The target is a bacterial protein annotated as a sporulation protein YpeB, containing PepSY1 and PepSY2 domains, and the chain used here may be just one domain of it. The site lies mostly on beta strands, with adjoining loops, and mixes aromatic and aliphatic side chains with a few charged ones.

Target sequence: MIGGHVVWYLYNREVGNLTIDINKAKQIGKDFLKSRGYPNMKESYYLETHGVATINYAYTEDGITYYTDLIKVKVALDNGEVVGFEGNGYLMNHAERNLGQPKLTEAEARQKVLRGENIKSSGLALIPTDYGTEILCYEFVGKLSGKDFLVYINANTGVEEQVLMIINSEEGTLTM

The binder is a nanobody, numbered sequentially rather than by an antibody scheme, and it starts as: EVQLVESGGGLVQAGGSLRLSCVASGISGRSLAQAWYRQPPGNERDWVATIIIFFTEYADSVKGRFTVSRDNAKNTLYLQMNSLEPEDTATYYCWDSYSDIWGQGTLVTVSS

Co-folded model of the target and the binder:
């Protein structure tokens, strides 16, 4: 424990018959985080393996999702027990940030998106770079030719930082 | 036409390291998710590691020993495997979420 906080927790056990769906697991993980002093967390992507959902939560503040500040919670799908917690991503990166206001509006950033007419939702996100820096972006979610896409447009420069395409977008699971 | 080609497998002694590569061709964009799977001799294919947007995820059996990464300029997915153990012996496959296809696999044999 660091500073009286649990930084990392894992309890391996056999998982019995599954009774918990992923939406319940997401809520269990969120309630667990709130009870441990992390109330401003939003679920993002999850993986389900051997009856355990590993759910990623990102910090949120003022309408911005911080993909730099992540906590993972493992929820056993047989009874909803929290069997894992990885808070080091959040604890290492979480800091008060002075991001300022975006130089571009959502509408201006939307115009930078190829096939922007297919956008279904948008929001502000702070994303990490491969160089250890952070970029404030507009995150656009849409559908093109039966595939979902994500586009990150730099909120200050209008540069297209990332474009991602997926086949199976709605729940974000990769367990097969 | 989309193709995934794995390479970098081989024979290595326990405790050793290997770096696997998966080169993608014919893909017109970056996939949201790419993954490594392995099939031990006589067993089913098991998930190993995933890279998805800003996240990496690992099977418990490889966490701390394996690292997944990608090089977008080369359209290449990597798996760095350290501290290899005999139970890591398997054919390793890459998978791409955009095309939902698999490569031909690359064999890793870890001897004691």
């Amino acid at each position: 424990m660091i500073g009286g906080h649990v930084v990392w927790y894992l309890y391996n056990r056999e998982v019995g018959n599954l009774t918990i769906d992923i939406n319940k697991a997401k809520q269990i993980g969120k309630d667990f985080l709130k009870s441990r002093g992390y109330p401003n967390m939003k679920e993002s992507y999850y993986l389900e393996t051997h009856g355990v959902a590993t759910i990623n939560y990102a910090y949120t503040e003022d309408g911005i999702t911080y993909y730099t500040d992540l906590i993972k919670v493992k929820v056993a799908l047989d009874n909803g027990e929290v069997v894992g917690f990885e808070g080091n991503g959040y604890l290492m990166n979480h800091a008060e940030r002075n991001l300022g206001q975006p130089k571009l509006t959502e509408a201006e950033a939307r115009q930078k998106v190829l096939r922007g007419e297919n956008i279904k939702s948008s929001g502000l996100a702070l994303i990490p770079t491969d160089y250890g820096t952070e970029i404030l972006c507009y995150e656009f979610v849409g559908k093109l030719s039966g595939k979902d896409f994500l586009v990150y447009i730099n909120a200050n420069t209008g540069v297209e930082e990332q474009v991602l395409m997926i086949i199976n977008s709605e729940e974000g699971t990769l367990t097969m | 036409e989309v193709q995934l080609v794995e390479s970098g497998g081989g024979l290595v002694q326990a405790g050793g390291s290997l770096r696997l590569s998966c080169v993608a061709s014919g893909i017109s964009g970056r996939s949201l998710a790419q993954a490594w799977y392995r099939q031990p001799p006589g067993n089913e294919r098991d998930w190993v590691a995933t890279i998805i947007i800003f996240f990496t995820e690992y099977a418990d059996s490889v966490k701390g020993r394996f690292t997944v990464s990608r090089d977008n300029a080369k359209n290449t997915l990597y798996l760095q495997m350290n501290s290899l153990e005999p139970e890591d012996t398997a054919t390793y496959y890459c998978w791409d979420s955009y095309s939902d296809i698999w490569g031909q696999g690359t064999l890793v044999t870890v001897s004691s």

Every structure here is a model of the complex, and every binding outcome is a prediction, not a measurement. Each step is compared with the parent sequence, the best design up to that point.

The first step combines R30Y in CDR1 with F54V in CDR2. The binder's R30 makes a backbone hydrogen bond to target M165, while F54 sits among target Y67, I127, P128, Y152 and Q162. The pair is predicted to weaken binding severely, and the model cannot place the variant reliably. Valine would fill much less of that largely hydrophobic pocket, though this step cannot separate the two edits.

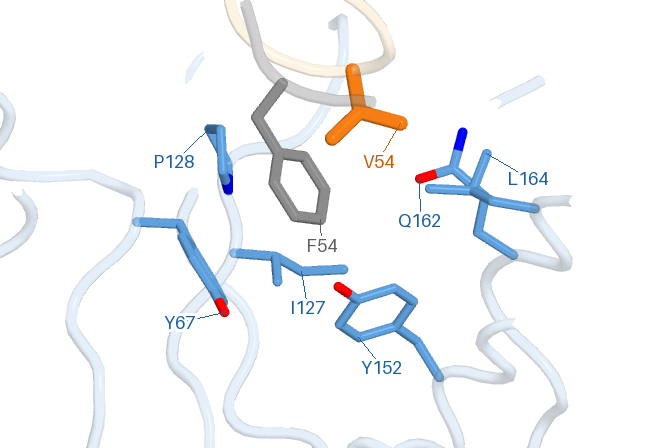
F54V beside target Y67, I127, P128, Y152, Q162 and L164, with the old side chain gray, the new one orange and target residues blue. Dashes in these pictures mark polar contacts in a single prediction; the description keeps to bonds found in a majority of the models.

Next come I53D and F54L, neighbors in CDR2. I53 rests against target Y45, L150 and L164, and F54 occupies its pocket. By the model, this variant is far less likely to bind, and no dependable pose emerges. Burying a carboxylate among leucines is probably costly, and leucine lacks phenylalanine's flat face, so either edit could be responsible.

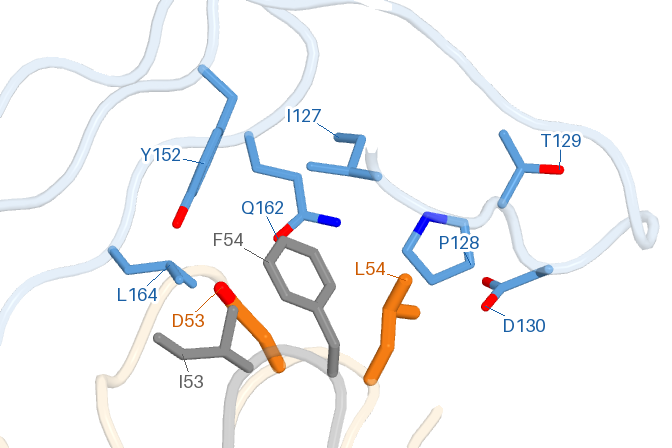
F54L and I53D laid onto the earlier design's pose, near target I127, P128, D130, Y152, Q162 and L164.

The third step edits CDR1 with G29H and L32A. G29 has no stable partner, whereas L32 touches target L164 and I166 and hydrogen bonds to M165 through the backbone. Together they are predicted to strengthen binding, and both enter the parent sequence. H29 now lies against target M165, and A32 keeps the backbone bond and the I166 contact. Elsewhere, binder I53 trades target Y45 for L174, binder N72 gains a hydrogen bond to target D130, and binder E57 stops packing against target K72. The gain may come from the histidine's added surface, an easier fit for alanine, or both.

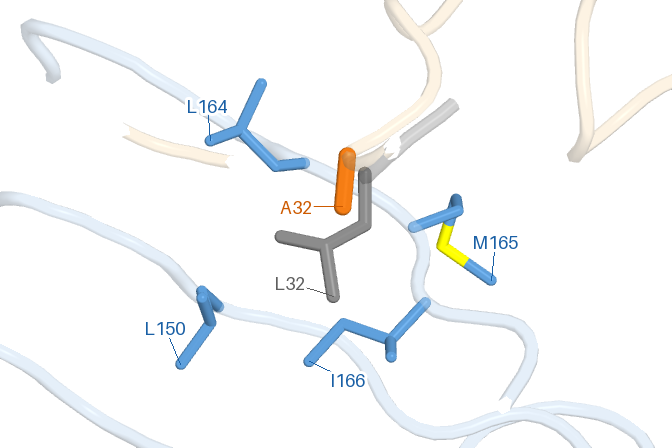
L32A beside target L150, L164, M165 and I166.

Step four makes F54V alone, replacing the ring that contacts target Y67, I127, P128 and Y152. It is predicted to be very harmful, leaving no credible placement for the binder. This edit is therefore enough by itself to undo the modeled complex, presumably because a short, branched side chain cannot reach the surrounding tyrosines and proline.

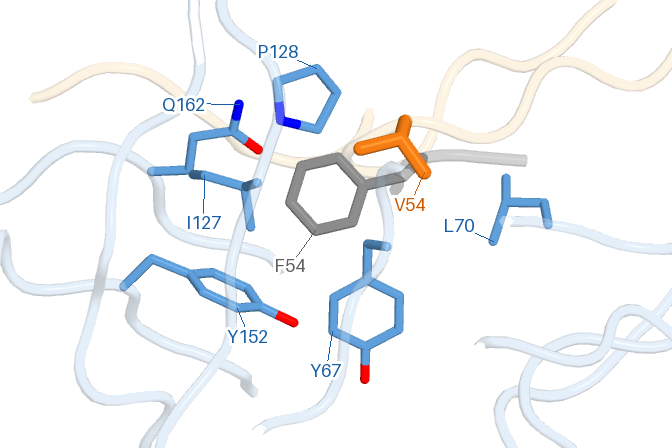
F54V with target Y67, L70, I127, P128, Y152 and Q162.

One position along is F55R. The binder's F55 lies against target S44, Y45, N56, Y67 and L70. The variant is far inferior by the score, and its position on the target is unresolved. Arginine likely fits poorly, bringing a flexible, charged chain to a patch of tyrosines and leucine close to the target's positive K72.

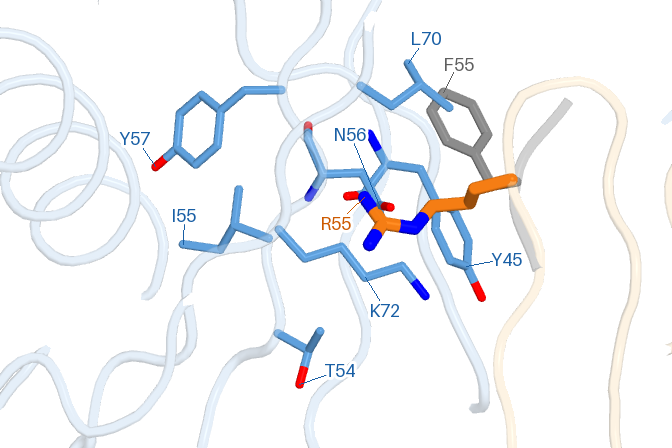
F55R laid onto the earlier design's pose, near target Y45, T54, N56, L70 and K72.

Back in CDR1, S31R replaces a serine that only grazes target L164 and M165. This is predicted to impair binding. R31 reaches target Q162, but the whole binder shifts. Despite new contacts from binder W47, I52 and I53, it loses the backbone bond from R30 to target M165, along with A32's contact with target I166 and I53's with target L150. The long side chain seems to be accommodated at the expense of the backbone pairing.

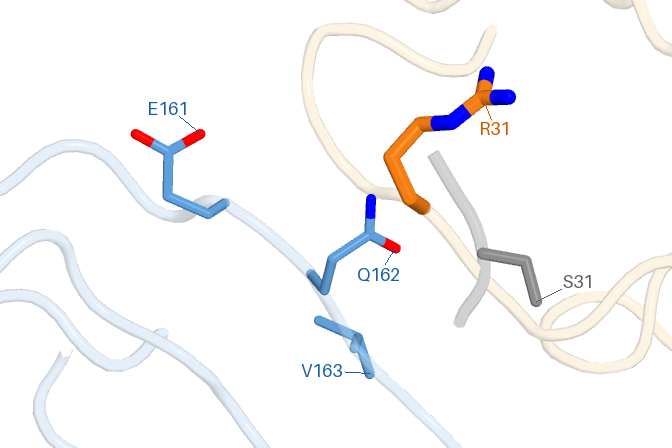
S31R near target E161, Q162 and V163, with the old binder laid onto the new pose.

Step seven pairs R30W with S31I, changing the residue whose backbone bonds to target M165 and the lightly touching serine beside it. The model makes this variant less likely to bind. W30 leans on target V163, I31 just brushes L164, and binder I53 picks up target I166, but position 30 loses its backbone bond. The extra hydrophobic contact apparently does not repay that loss, although neither edit can be singled out.

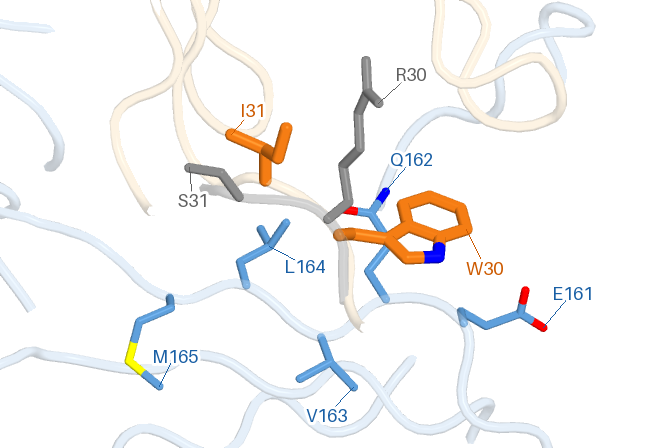
R30W and S31I along target E161, Q162, V163, L164 and M165.

Then comes A32F, at the alanine that touches target I166 and shares a backbone bond with M165. Binding is predicted to weaken. The phenylalanine only skims target L164, and the backbone bonds from both binder positions 30 and 32 disappear. Binder I53 also loses target L150 and L174, while E57 regains its packing on target K72. Since leucine and alanine both allow the backbone pairing, the ring is probably too bulky to let the chains approach.

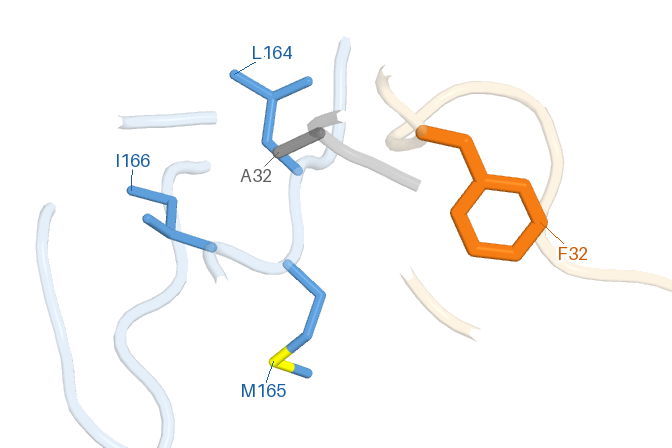
A32F beside target L164, M165 and I166.

Step nine combines F54L with Y98I in CDR3. F54 is in its pocket by target Y67 and Y152, and Y98 lies against target K147 and M165. The combination is predicted to impair binding greatly, and the model settles on no reliable complex. Losing the ring at 54 is a plausible cause, given the valine result, but isoleucine at 98 may contribute.

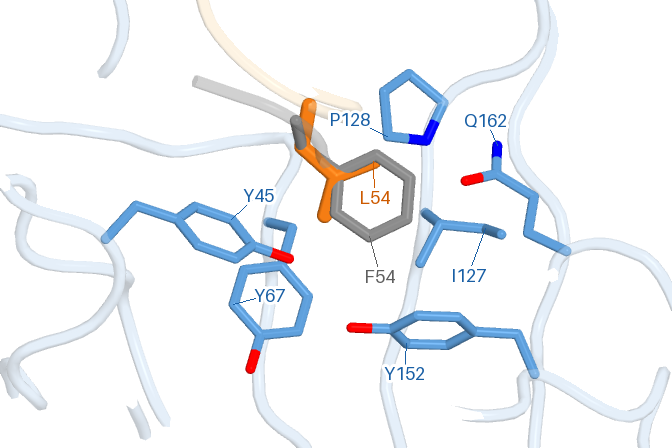
F54L among target Y45, Y67, I127, P128, Y152 and Q162.

The tenth step makes A33M and F54L. The binder's A33 has no consistent target contact in the parent sequence, while F54 has the same pocket neighbors. By the score the result is much inferior, with no trustworthy pose. F54L has now given this outcome with three different partner edits, which suggests that hydrophobicity without a ring is insufficient, though it is never tested alone.

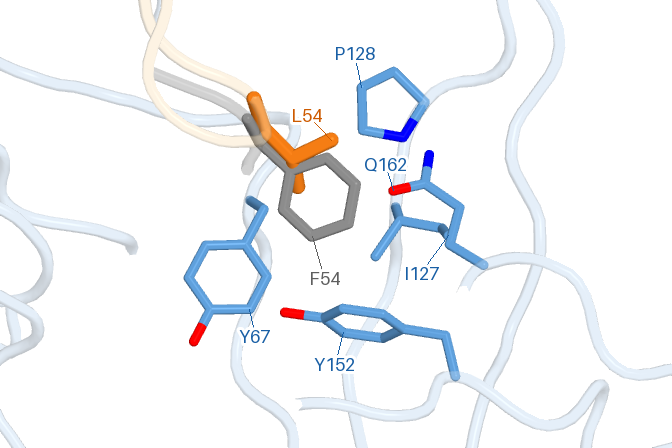
F54L with target Y67, I127, P128, Y152 and Q162.

I53S and F55L then alter both sides of F54. I53 touches target L150, L164 and L174, and F55 covers the patch around target Y45 and Y67. The prediction is that binding weakens drastically, and the binder again cannot be placed with confidence. Serine would leave the leucines poorly covered, and leucine would give up aromatic packing, but their shares of the loss are unknown.

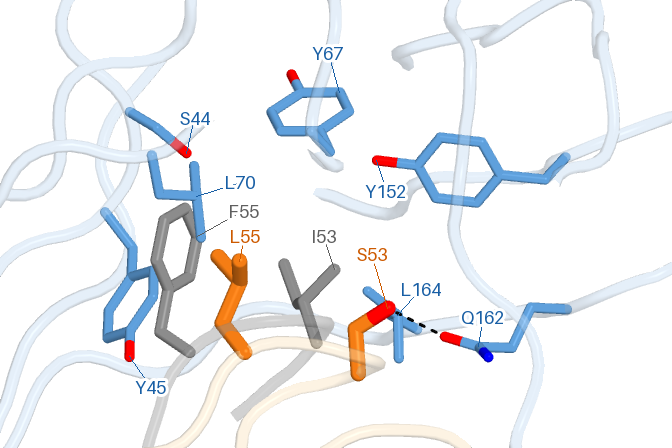
F55L and I53S near target S44, Y45, Y67, L70, Y152 and L164.

Step twelve makes I53M alone, at the isoleucine that meets those same target leucines. It is predicted to be harmless but no real help, so the parent sequence stays. Methionine keeps L150, L164 and L174 and extends to target Y67, while binder Y37 gains a hydrogen bond to target E171. The position seems to accept different hydrophobic shapes, and added contacts do not necessarily improve the prediction.

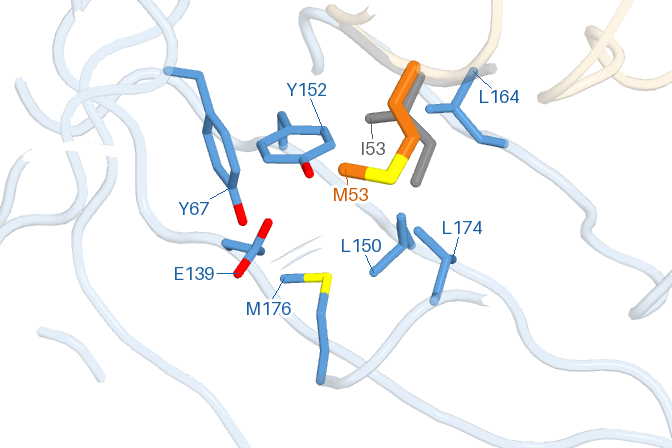
I53M among target Y67, L150, Y152, L164, L174 and M176.

Next are I52K in CDR2 and Y98F in CDR3. I52 touches target Y45, and Y98 touches target K147 and M165. This variant is much less likely to bind, by the model, which finds no convincing pose. A charge at a hydrophobic contact looks more disruptive than removing a tyrosine hydroxyl, but the edits are not separated.

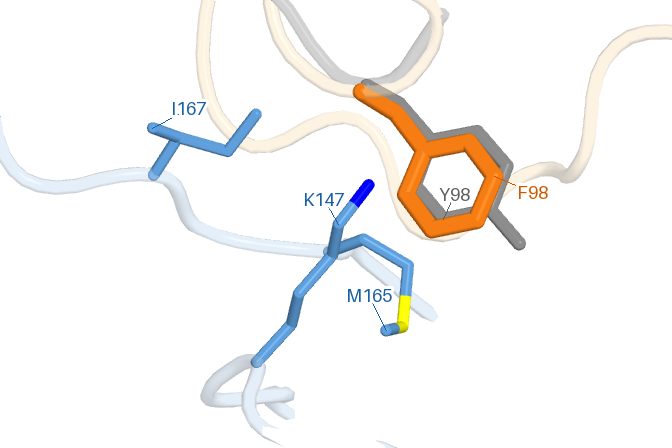
Y98F laid onto the earlier design's pose, near target K147, M165 and I167.

Step fourteen makes Y98L, again replacing the tyrosine against target K147 and M165. The edit is predicted to be helpful and joins the parent sequence. Leucine keeps both partners, and binder I53 loses its contact with target L164. The contacts do not explain the gain, but they suggest that neither a ring nor a hydroxyl is required at 98.

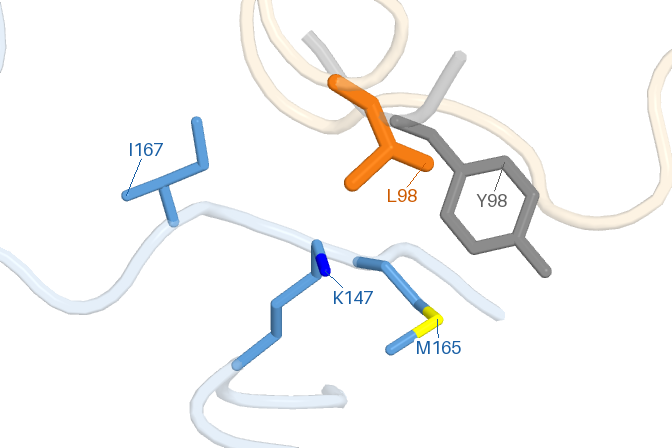
Y98L beside target K147, M165 and I167.

Step fifteen combines I53L in CDR2 with S99Y in CDR3. I53 now rests on target L150, and S99 has no lasting contact with the target. The pair is predicted to improve binding, and both edits are kept. L53 holds L150 and also reaches target Y45, while Y99 still finds no steady partner. Leucine may bridge that hydrophobic surface better, though an indirect effect of the tyrosine cannot be excluded.

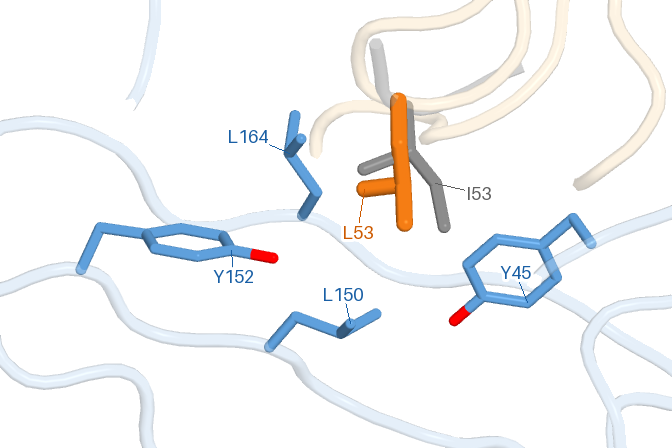
I53L with target Y45, L150, Y152 and L164.

That variant is the best of the run, carrying G29H, L32A, I53L, Y98L and S99Y. It is predicted to bind far better than the starting design, although confidence in its modeled interface is only moderate.

Final sequence: EVQLVESGGGLVQAGGSLRLSCVASGISHRSAAQAWYRQPPGNERDWVATIILFFTEYADSVKGRFTVSRDNAKNTLYLQMNSLEPEDTATYYCWDSLYDIWGQGTLVTVSS

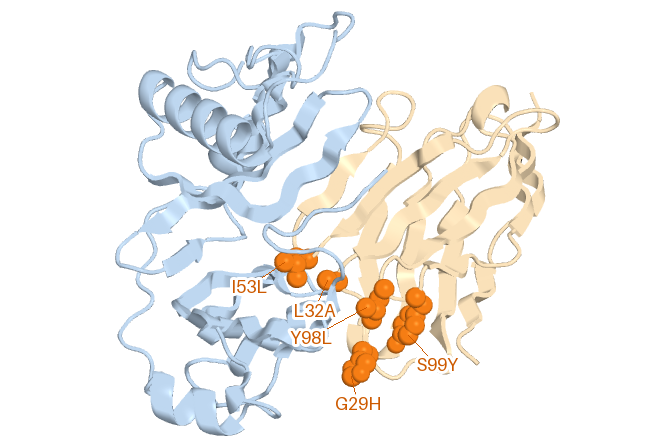
The final complex, with the target pale blue, the binder pale orange and side chains that differ from the start as orange spheres.

For this target, the predictions favor a hydrophobic CDR2 with phenylalanine at both 54 and 55, the first in the pocket of target Y67, I127, P128 and Y152 and the second against target Y45, Y67 and L70. Beside them, they favor isoleucine at 52 and leucine, isoleucine or methionine at 53. CDR1 does best when positions 30 and 32 keep their backbone bonds to target M165, with serine at 31, alanine at 32 and histidine at 29, and leucine suits position 98 against target K147 and M165. Salt bridges from binder E57 to target K72 and binder K63 to target E86 appear in both the starting and final models, but are untested. The predictions argue against shrinking the CDR2 rings, putting charged or small polar residues into that hydrophobic stretch, and adding CDR1 bulk that costs the backbone pairing.